Q: The target is the minor tail protein, or possibly one domain of it: MSTVRKYRKKPVEIEAIQLGIFNTEAVEEFVGGDLGRHPEGGLVIATLEGPMRASLHDYIIKGVAGEFYPCKPDIFHQTYLEVSE

The starting nanobody, numbered sequentially, is: QVQLQESGGGLVQAGGSLRLSCAASGSTSIFSIMGWYRQAPGKQRELVAHSLKNGATYYADSVKGRFTISRDNAKNTVYLQMNSLKPEDTAVYYCNALRLGDDGIFENYWGQGTQVTVSS

In silico complex, binder last:
Amino acid sequence: MSTVRKYRKKPVEIEAIQLGIFNTEAVEEFVGGDLGRHPEGGLVIATLEGPMRASLHDYIIKGVAGEFYPCKPDIFHQTYLEVSE
Amino acid sequence: QVQLQESGGGLVQAGGSLRLSCAASGSTSIFSIMGWYRQAPGKQRELVAHSLKNGATYYADSVKGRFTISRDNAKNTVYLQMNSLKPEDTAVYYCNALRLGDDGIFENYWGQGTQVTVSS
């Protein structure tokens, strides 16, 4: 018998900020000051799995464990909907 | 110059415990990430646990519930409490640390490793 089963993730809200040309200070504040730059351009996020490069237009996500990680805009838009207040 | 020194490895029977320590020297800043990787003979090095500056932690599925990472920022030291050890935990354990340099570029450091051997 098949043991493959379908699961749905629990719905959670996350916080994110999109990296733009002029918002590095806001991104730095969002990640608590632990924001590096990449020698070839872009920013570097200290993620749970190590340093990861974030490029222009990537979203920086605060995960449910309080961790930060970058997400490509196409993937972000496929995965998340903006929540209205 | 930043150096990482592991200690606490050794031989232990299955079901036993060990506590690894890794002290960082040559830096006064708090590391963005401190953690542990391991490499068993004939296998690739794998991430075991990370502790981020903000307190977030990561564990590999194979060690969840058995291993606990902690850190003492005043001593620039990270610890790995390893409980309920299994022969499959036998490996060289490497300390890893990530520091944001004064030039704004992250610097990644590795220790030389400490052997952990779990006998049945």

A: All structures and binding effects discussed here are computed rather than measured.

Q: The first trial is Leu100→Thr in the binder's CDR3, where leucine rests against target Leu35. What happens?

A: Predicted affinity decreases sharply, and no reliable pose emerges. Threonine, shorter and more polar, probably covers that hydrophobic neighbor poorly.

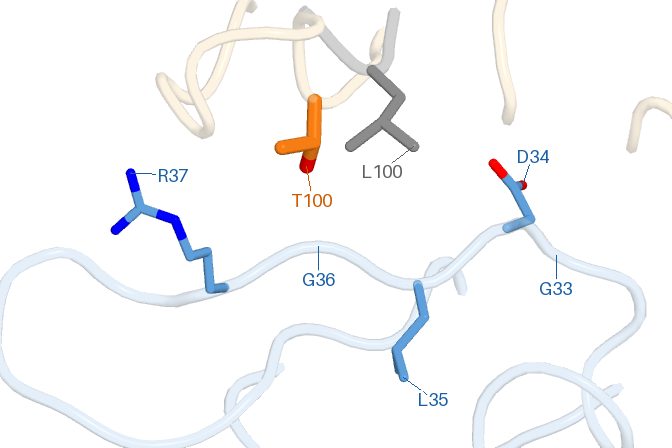
Leu100→Thr overlaid on the earlier pose near target Leu35, with the old side chain gray, the new one orange and target residues blue. These views use one predicted model apiece and draw its polar contacts as dashes; some don't hold up in repeat predictions, and the text doesn't count them.

Q: What about Leu52→Phe in CDR2, where leucine touches target Thr47 and Leu48?

A: The variant is predicted to bind far worse, and its placement is uncertain. A rigid ring may be too bulky here.

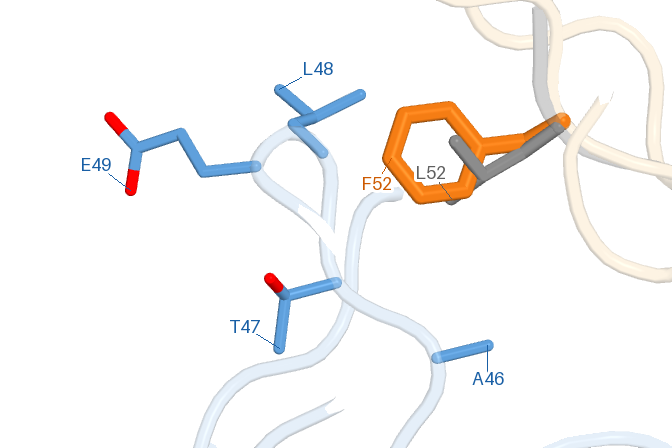
Leu52→Phe overlaid on the earlier pose beside target Thr47 and Leu48.

Q: Next come Ile33→Val and Leu100→Ile together. Ile33, in CDR1, lies against target Ala46 and Gly50, and Leu100 against target Leu35.

A: This is a much poorer predicted binder, with no dependable pose. Both substitutions stay hydrophobic, so length or branching may matter, but their effects cannot be separated.

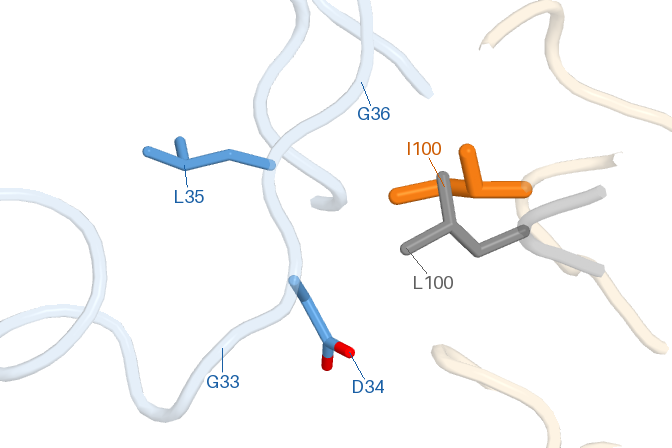
Leu100→Ile near target Asp34, Leu35 and Gly36.

Q: How does Tyr58→Ile fare? This CDR2 tyrosine contacts target Leu48.

A: Predicted affinity increases, making this the incumbent. Ile58 meets both Leu48 and Glu49 of the target. Binder Leu52 trades target Thr47 for Glu67, while binder Leu47 and His50 stop resting against Glu49. A compact aliphatic side chain may fit better than the ring.

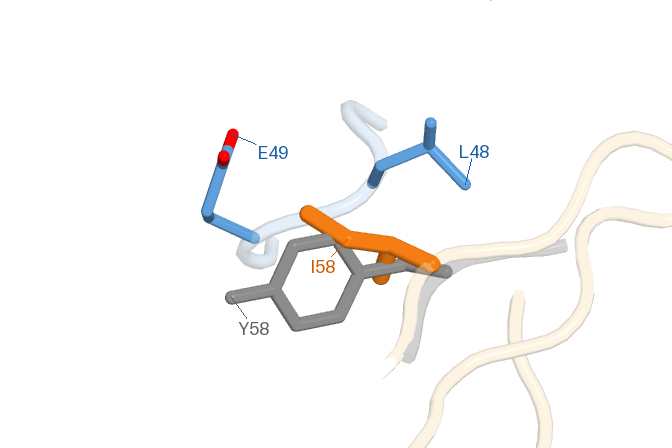
Tyr58→Ile beside target Leu48 and Glu49.

Q: On that new background, what does Ile33→Gly do to the contact with target Ala46 and Gly50?

A: The design is predicted to bind much more weakly. Gly33 has no lasting contact, and although binder Leu98 now reaches target Ala46, binder Leu52 and Ile58 each lose a partner. Removing the side chain probably leaves a hollow that neighbors cannot fill.

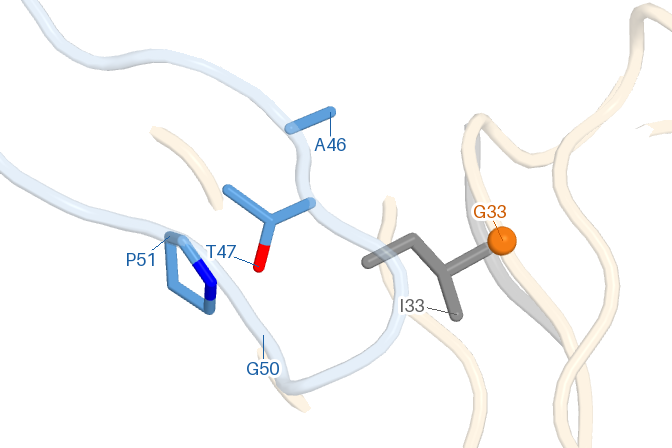
Ile33→Gly near target Ala46 and Gly50.

Q: And Leu100→Val? In the incumbent, this leucine only grazes target Gly33 through Gly36.

A: It is predicted to bind worse. Valine settles against target Gly36, and binder Phe106 gains a backbone hydrogen bond with target Arg37, but binder Asn54 loses its bond to target Gly66. Leucine's reach may help seat the binder despite its light contact.

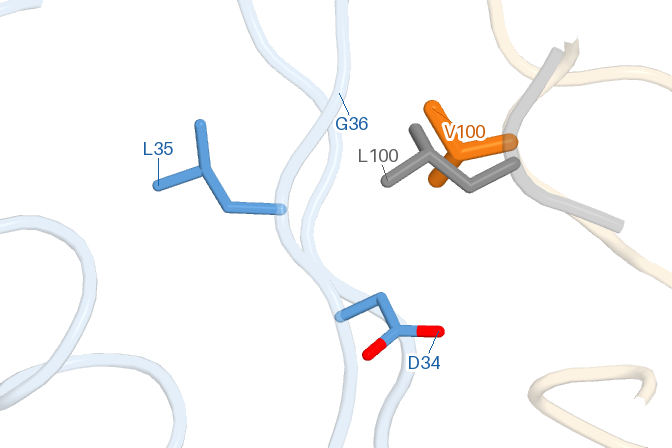
Leu100→Val near target Asp34, Leu35 and Gly36, with the old binder overlaid on the new pose.

Q: Now Leu52→Ile is paired with Phe106→Tyr. Leu52 touches target Leu48 and Glu67, while Phe106, in CDR3, covers target Asp34, Gly36, Val44 and Ala46.

A: Predicted affinity is about unchanged, so the incumbent stays. Ile52 keeps the same partners. Tyr106 hydrogen-bonds to both the side chain and backbone of target Asp34, but binder Lys53 loses its salt bridge there. Gain and loss may cancel.

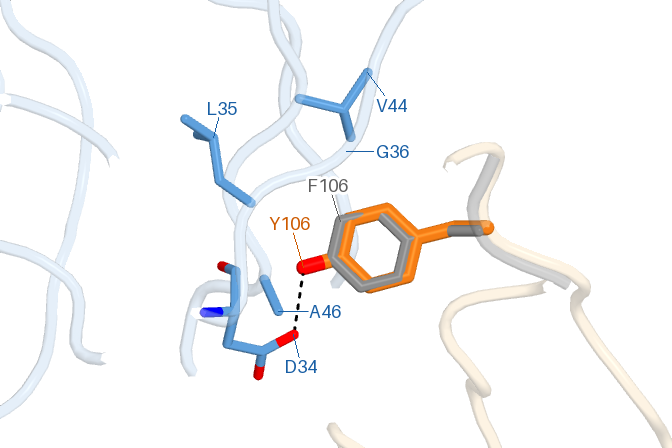
Phe106→Tyr among target Asp34, Leu35, Gly36, Val44 and Ala46.

Q: What about Asn54→Pro with Phe106→Ile? Asn54, in CDR2, hydrogen-bonds to the backbone of target Gly66, and Phe106 covers the patch around target Val44.

A: Predicted affinity decreases steeply, with no trustworthy pose. Proline cannot donate a hydrogen bond and isoleucine lacks the ring's broad face, so either could be responsible.

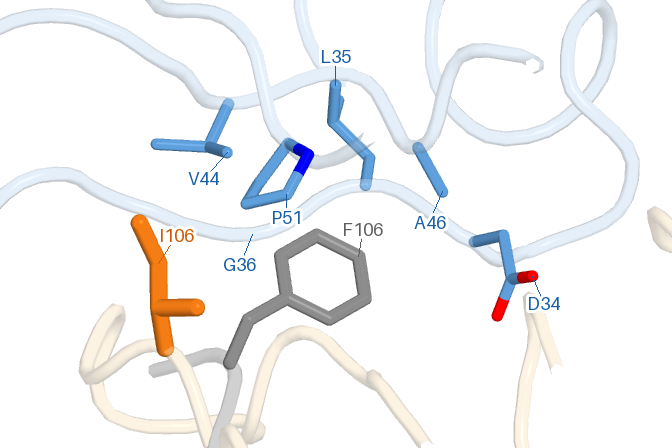
Phe106→Ile overlaid on the earlier pose near target Asp34, Gly36, Val44 and Ala46.

Q: Lys53, in CDR2, forms a salt bridge with target Asp34. What follows from Lys53→Glu?

A: The variant is predicted to bind far more weakly and cannot be placed reliably. Reversing the charge probably turns attraction into repulsion.

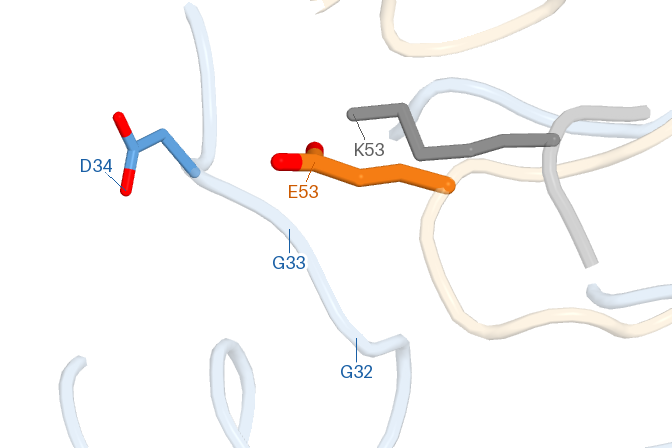
Lys53→Glu near target Gly33 and Asp34.

Q: Take Ser32→Gly with Ala56→Val. Ser32, in CDR1, hydrogen-bonds to target Asp34, and Ala56, in CDR2, sits against target Glu67.

A: The pair makes a far poorer predicted binder, without a settled pose. Losing the hydroxyl, crowding the target with valine, or both could explain it.

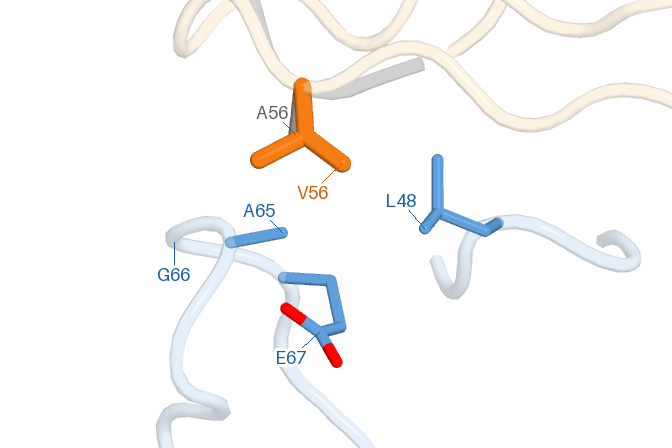
Ala56→Val overlaid on the earlier pose near target Gly66 and Glu67.

Q: How about Ile105→Val in CDR3, where isoleucine leans on target Arg37?

A: It is predicted to bind about as well, and is not carried forward. Valine touches target Arg37 and Pro39, suggesting that this spot can spare a carbon.

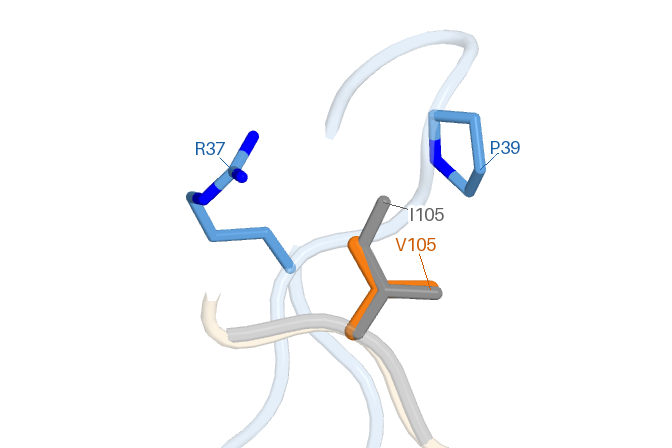
Ile105→Val beside target Arg37 and Pro39.

Q: Next are Ser32→Asp and Gly104→Leu. Ser32 bonds to target Asp34, and Gly104, in CDR3, shares a backbone-to-backbone hydrogen bond with target Arg37.

A: There is a large decrease in predicted affinity, and the pose is unresolved. The new aspartate may repel target Asp34, or leucine may disturb a loop shape that needs glycine.

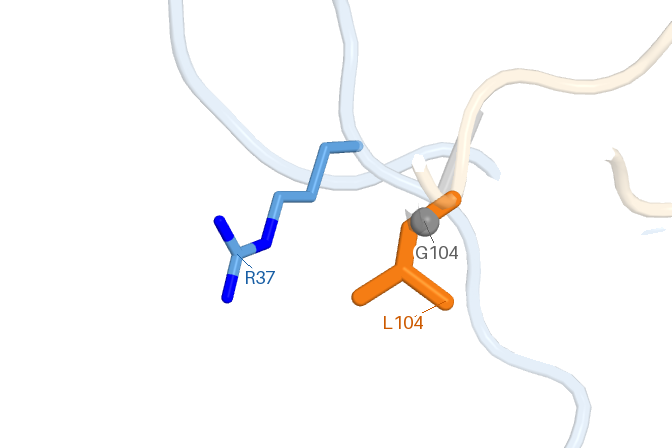
Gly104→Leu near target Arg37.

Q: And Leu100→Asn with Asp103→Tyr? Leu100 brushes target Gly33 through Gly36, while Asp103, also in CDR3, has a backbone hydrogen bond with target Arg37.

A: This design is predicted to bind much worse. Asn100 hydrogen-bonds to the backbone of target Leu35, but Tyr103 holds no stable contact. The new bond apparently cannot offset the losses, though neither substitution is tested alone.

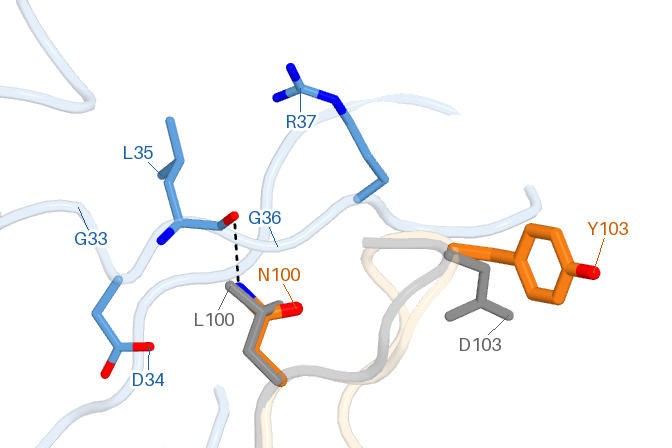
Leu100→Asn and Asp103→Tyr near target Gly33 through Arg37.

Q: What of Ile58→Leu with Phe106→Tyr? Ile58 contacts target Leu48 and Glu49, and Phe106 contacts target Asp34, Gly36, Val44 and Ala46.

A: The combination is predicted to bind more tightly and becomes the incumbent. Leu58 keeps both partners, and binder His50 regains its contact with target Glu49. Tyr106 again hydrogen-bonds to the side chain and backbone of target Asp34, and this time binder Lys53 keeps its salt bridge. That may explain the gain, but neither substitution can take sole credit.

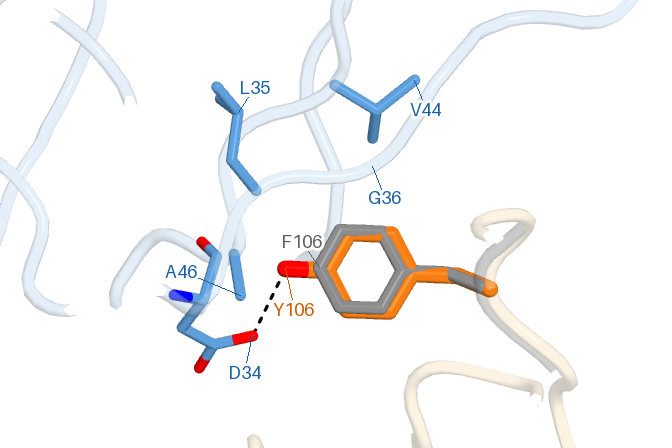
Phe106→Tyr among target Asp34, Gly36, Val44 and Ala46.

Q: From there, what do Ser32→Arg and Leu58→Phe do? Ser32 still bonds to target Asp34, and Leu58 lies against target Leu48 and Glu49.

A: Predicted affinity decreases greatly, and no convincing pose remains. Arginine complements the aspartate's charge but may be too long for serine's place. The phenylalanine could also contribute.

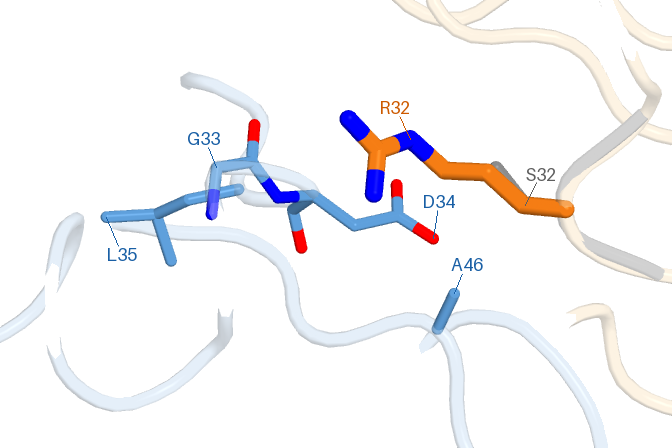
Ser32→Arg overlaid on the earlier pose near target Asp34 and Ala46.

Q: What about Asp103→Ser, at the position whose backbone bonds to target Arg37?

A: Predicted affinity stays roughly level, and the incumbent remains. Serine keeps the backbone bond, so the negative charge appears dispensable.

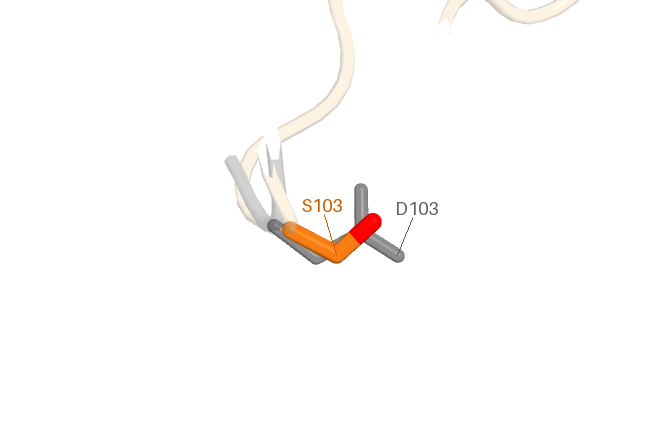
Asp103→Ser, with no target residue close enough to be drawn.

Q: And Leu58→Phe with Ile105→Tyr? Leu58 touches target Leu48 and Glu49, while Ile105 now rests on target Pro39.

A: This is a poorer predicted binder. Phe58 keeps both partners and Tyr105 touches target Arg37 and Pro39, but binder Lys53 loses its salt bridge and binder Leu52 shifts from target Glu67 to Thr47. Either ring might nudge the binder out of position.

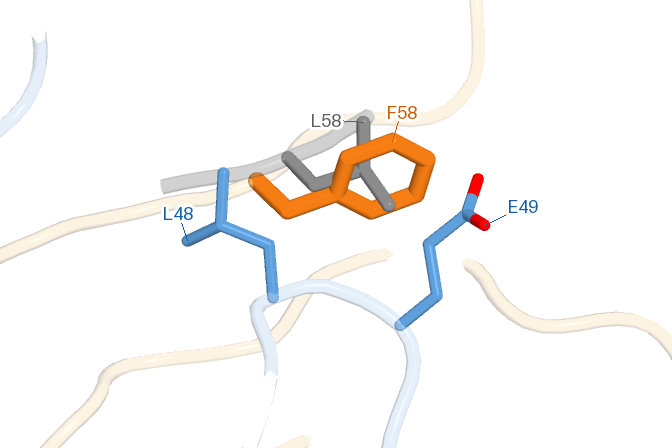
Leu58→Phe beside target Leu48 and Glu49.

Q: Which design is best overall?

A: The incumbent carrying Tyr58→Leu and Phe106→Tyr. It is predicted to bind far better than the starting nanobody, and its interface is modelled with confidence.

Its sequence is: QVQLQESGGGLVQAGGSLRLSCAASGSTSIFSIMGWYRQAPGKQRELVAHSLKNGATLYADSVKGRFTISRDNAKNTVYLQMNSLKPEDTAVYYCNALRLGDDGIYENYWGQGTQVTVSS

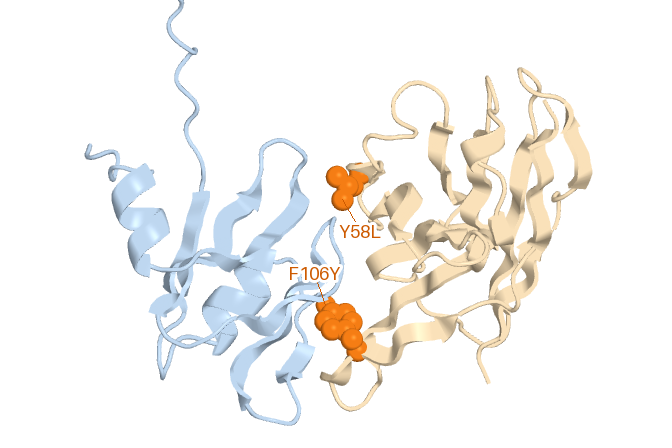
The final complex, with the target pale blue, the binder pale orange and the side chains that differ from the start as orange spheres.

Q: What does this target want from a binder?

A: The predictions favor surrounding target Asp34 with hydrogen-bond donors and positive charge, supplied by binder Ser32, Lys53 and Tyr106, whose ring also covers target Gly36, Val44 and Ala46. They favor medium-sized aliphatic side chains nearby: binder Ile33 against target Ala46 and Gly50, Leu52 and Leu58 around target Leu48, and Leu100 by target Leu35.

The best model also keeps hydrogen bonds from binder His50 and Asn54 to the backbone of target Leu48 and Gly66, and from the binder's backbone at 103 and 104 to target Arg37. Serine at 103 and valine at 105 are tolerated.

The predictions argue against a negative charge at binder position 53, a ring at 52, glycine at 33 and a shorter side chain at 100. Replacing Ser32, Asn54 or Gly104, or putting phenylalanine at 58, also looks risky, though that evidence comes only from paired substitutions.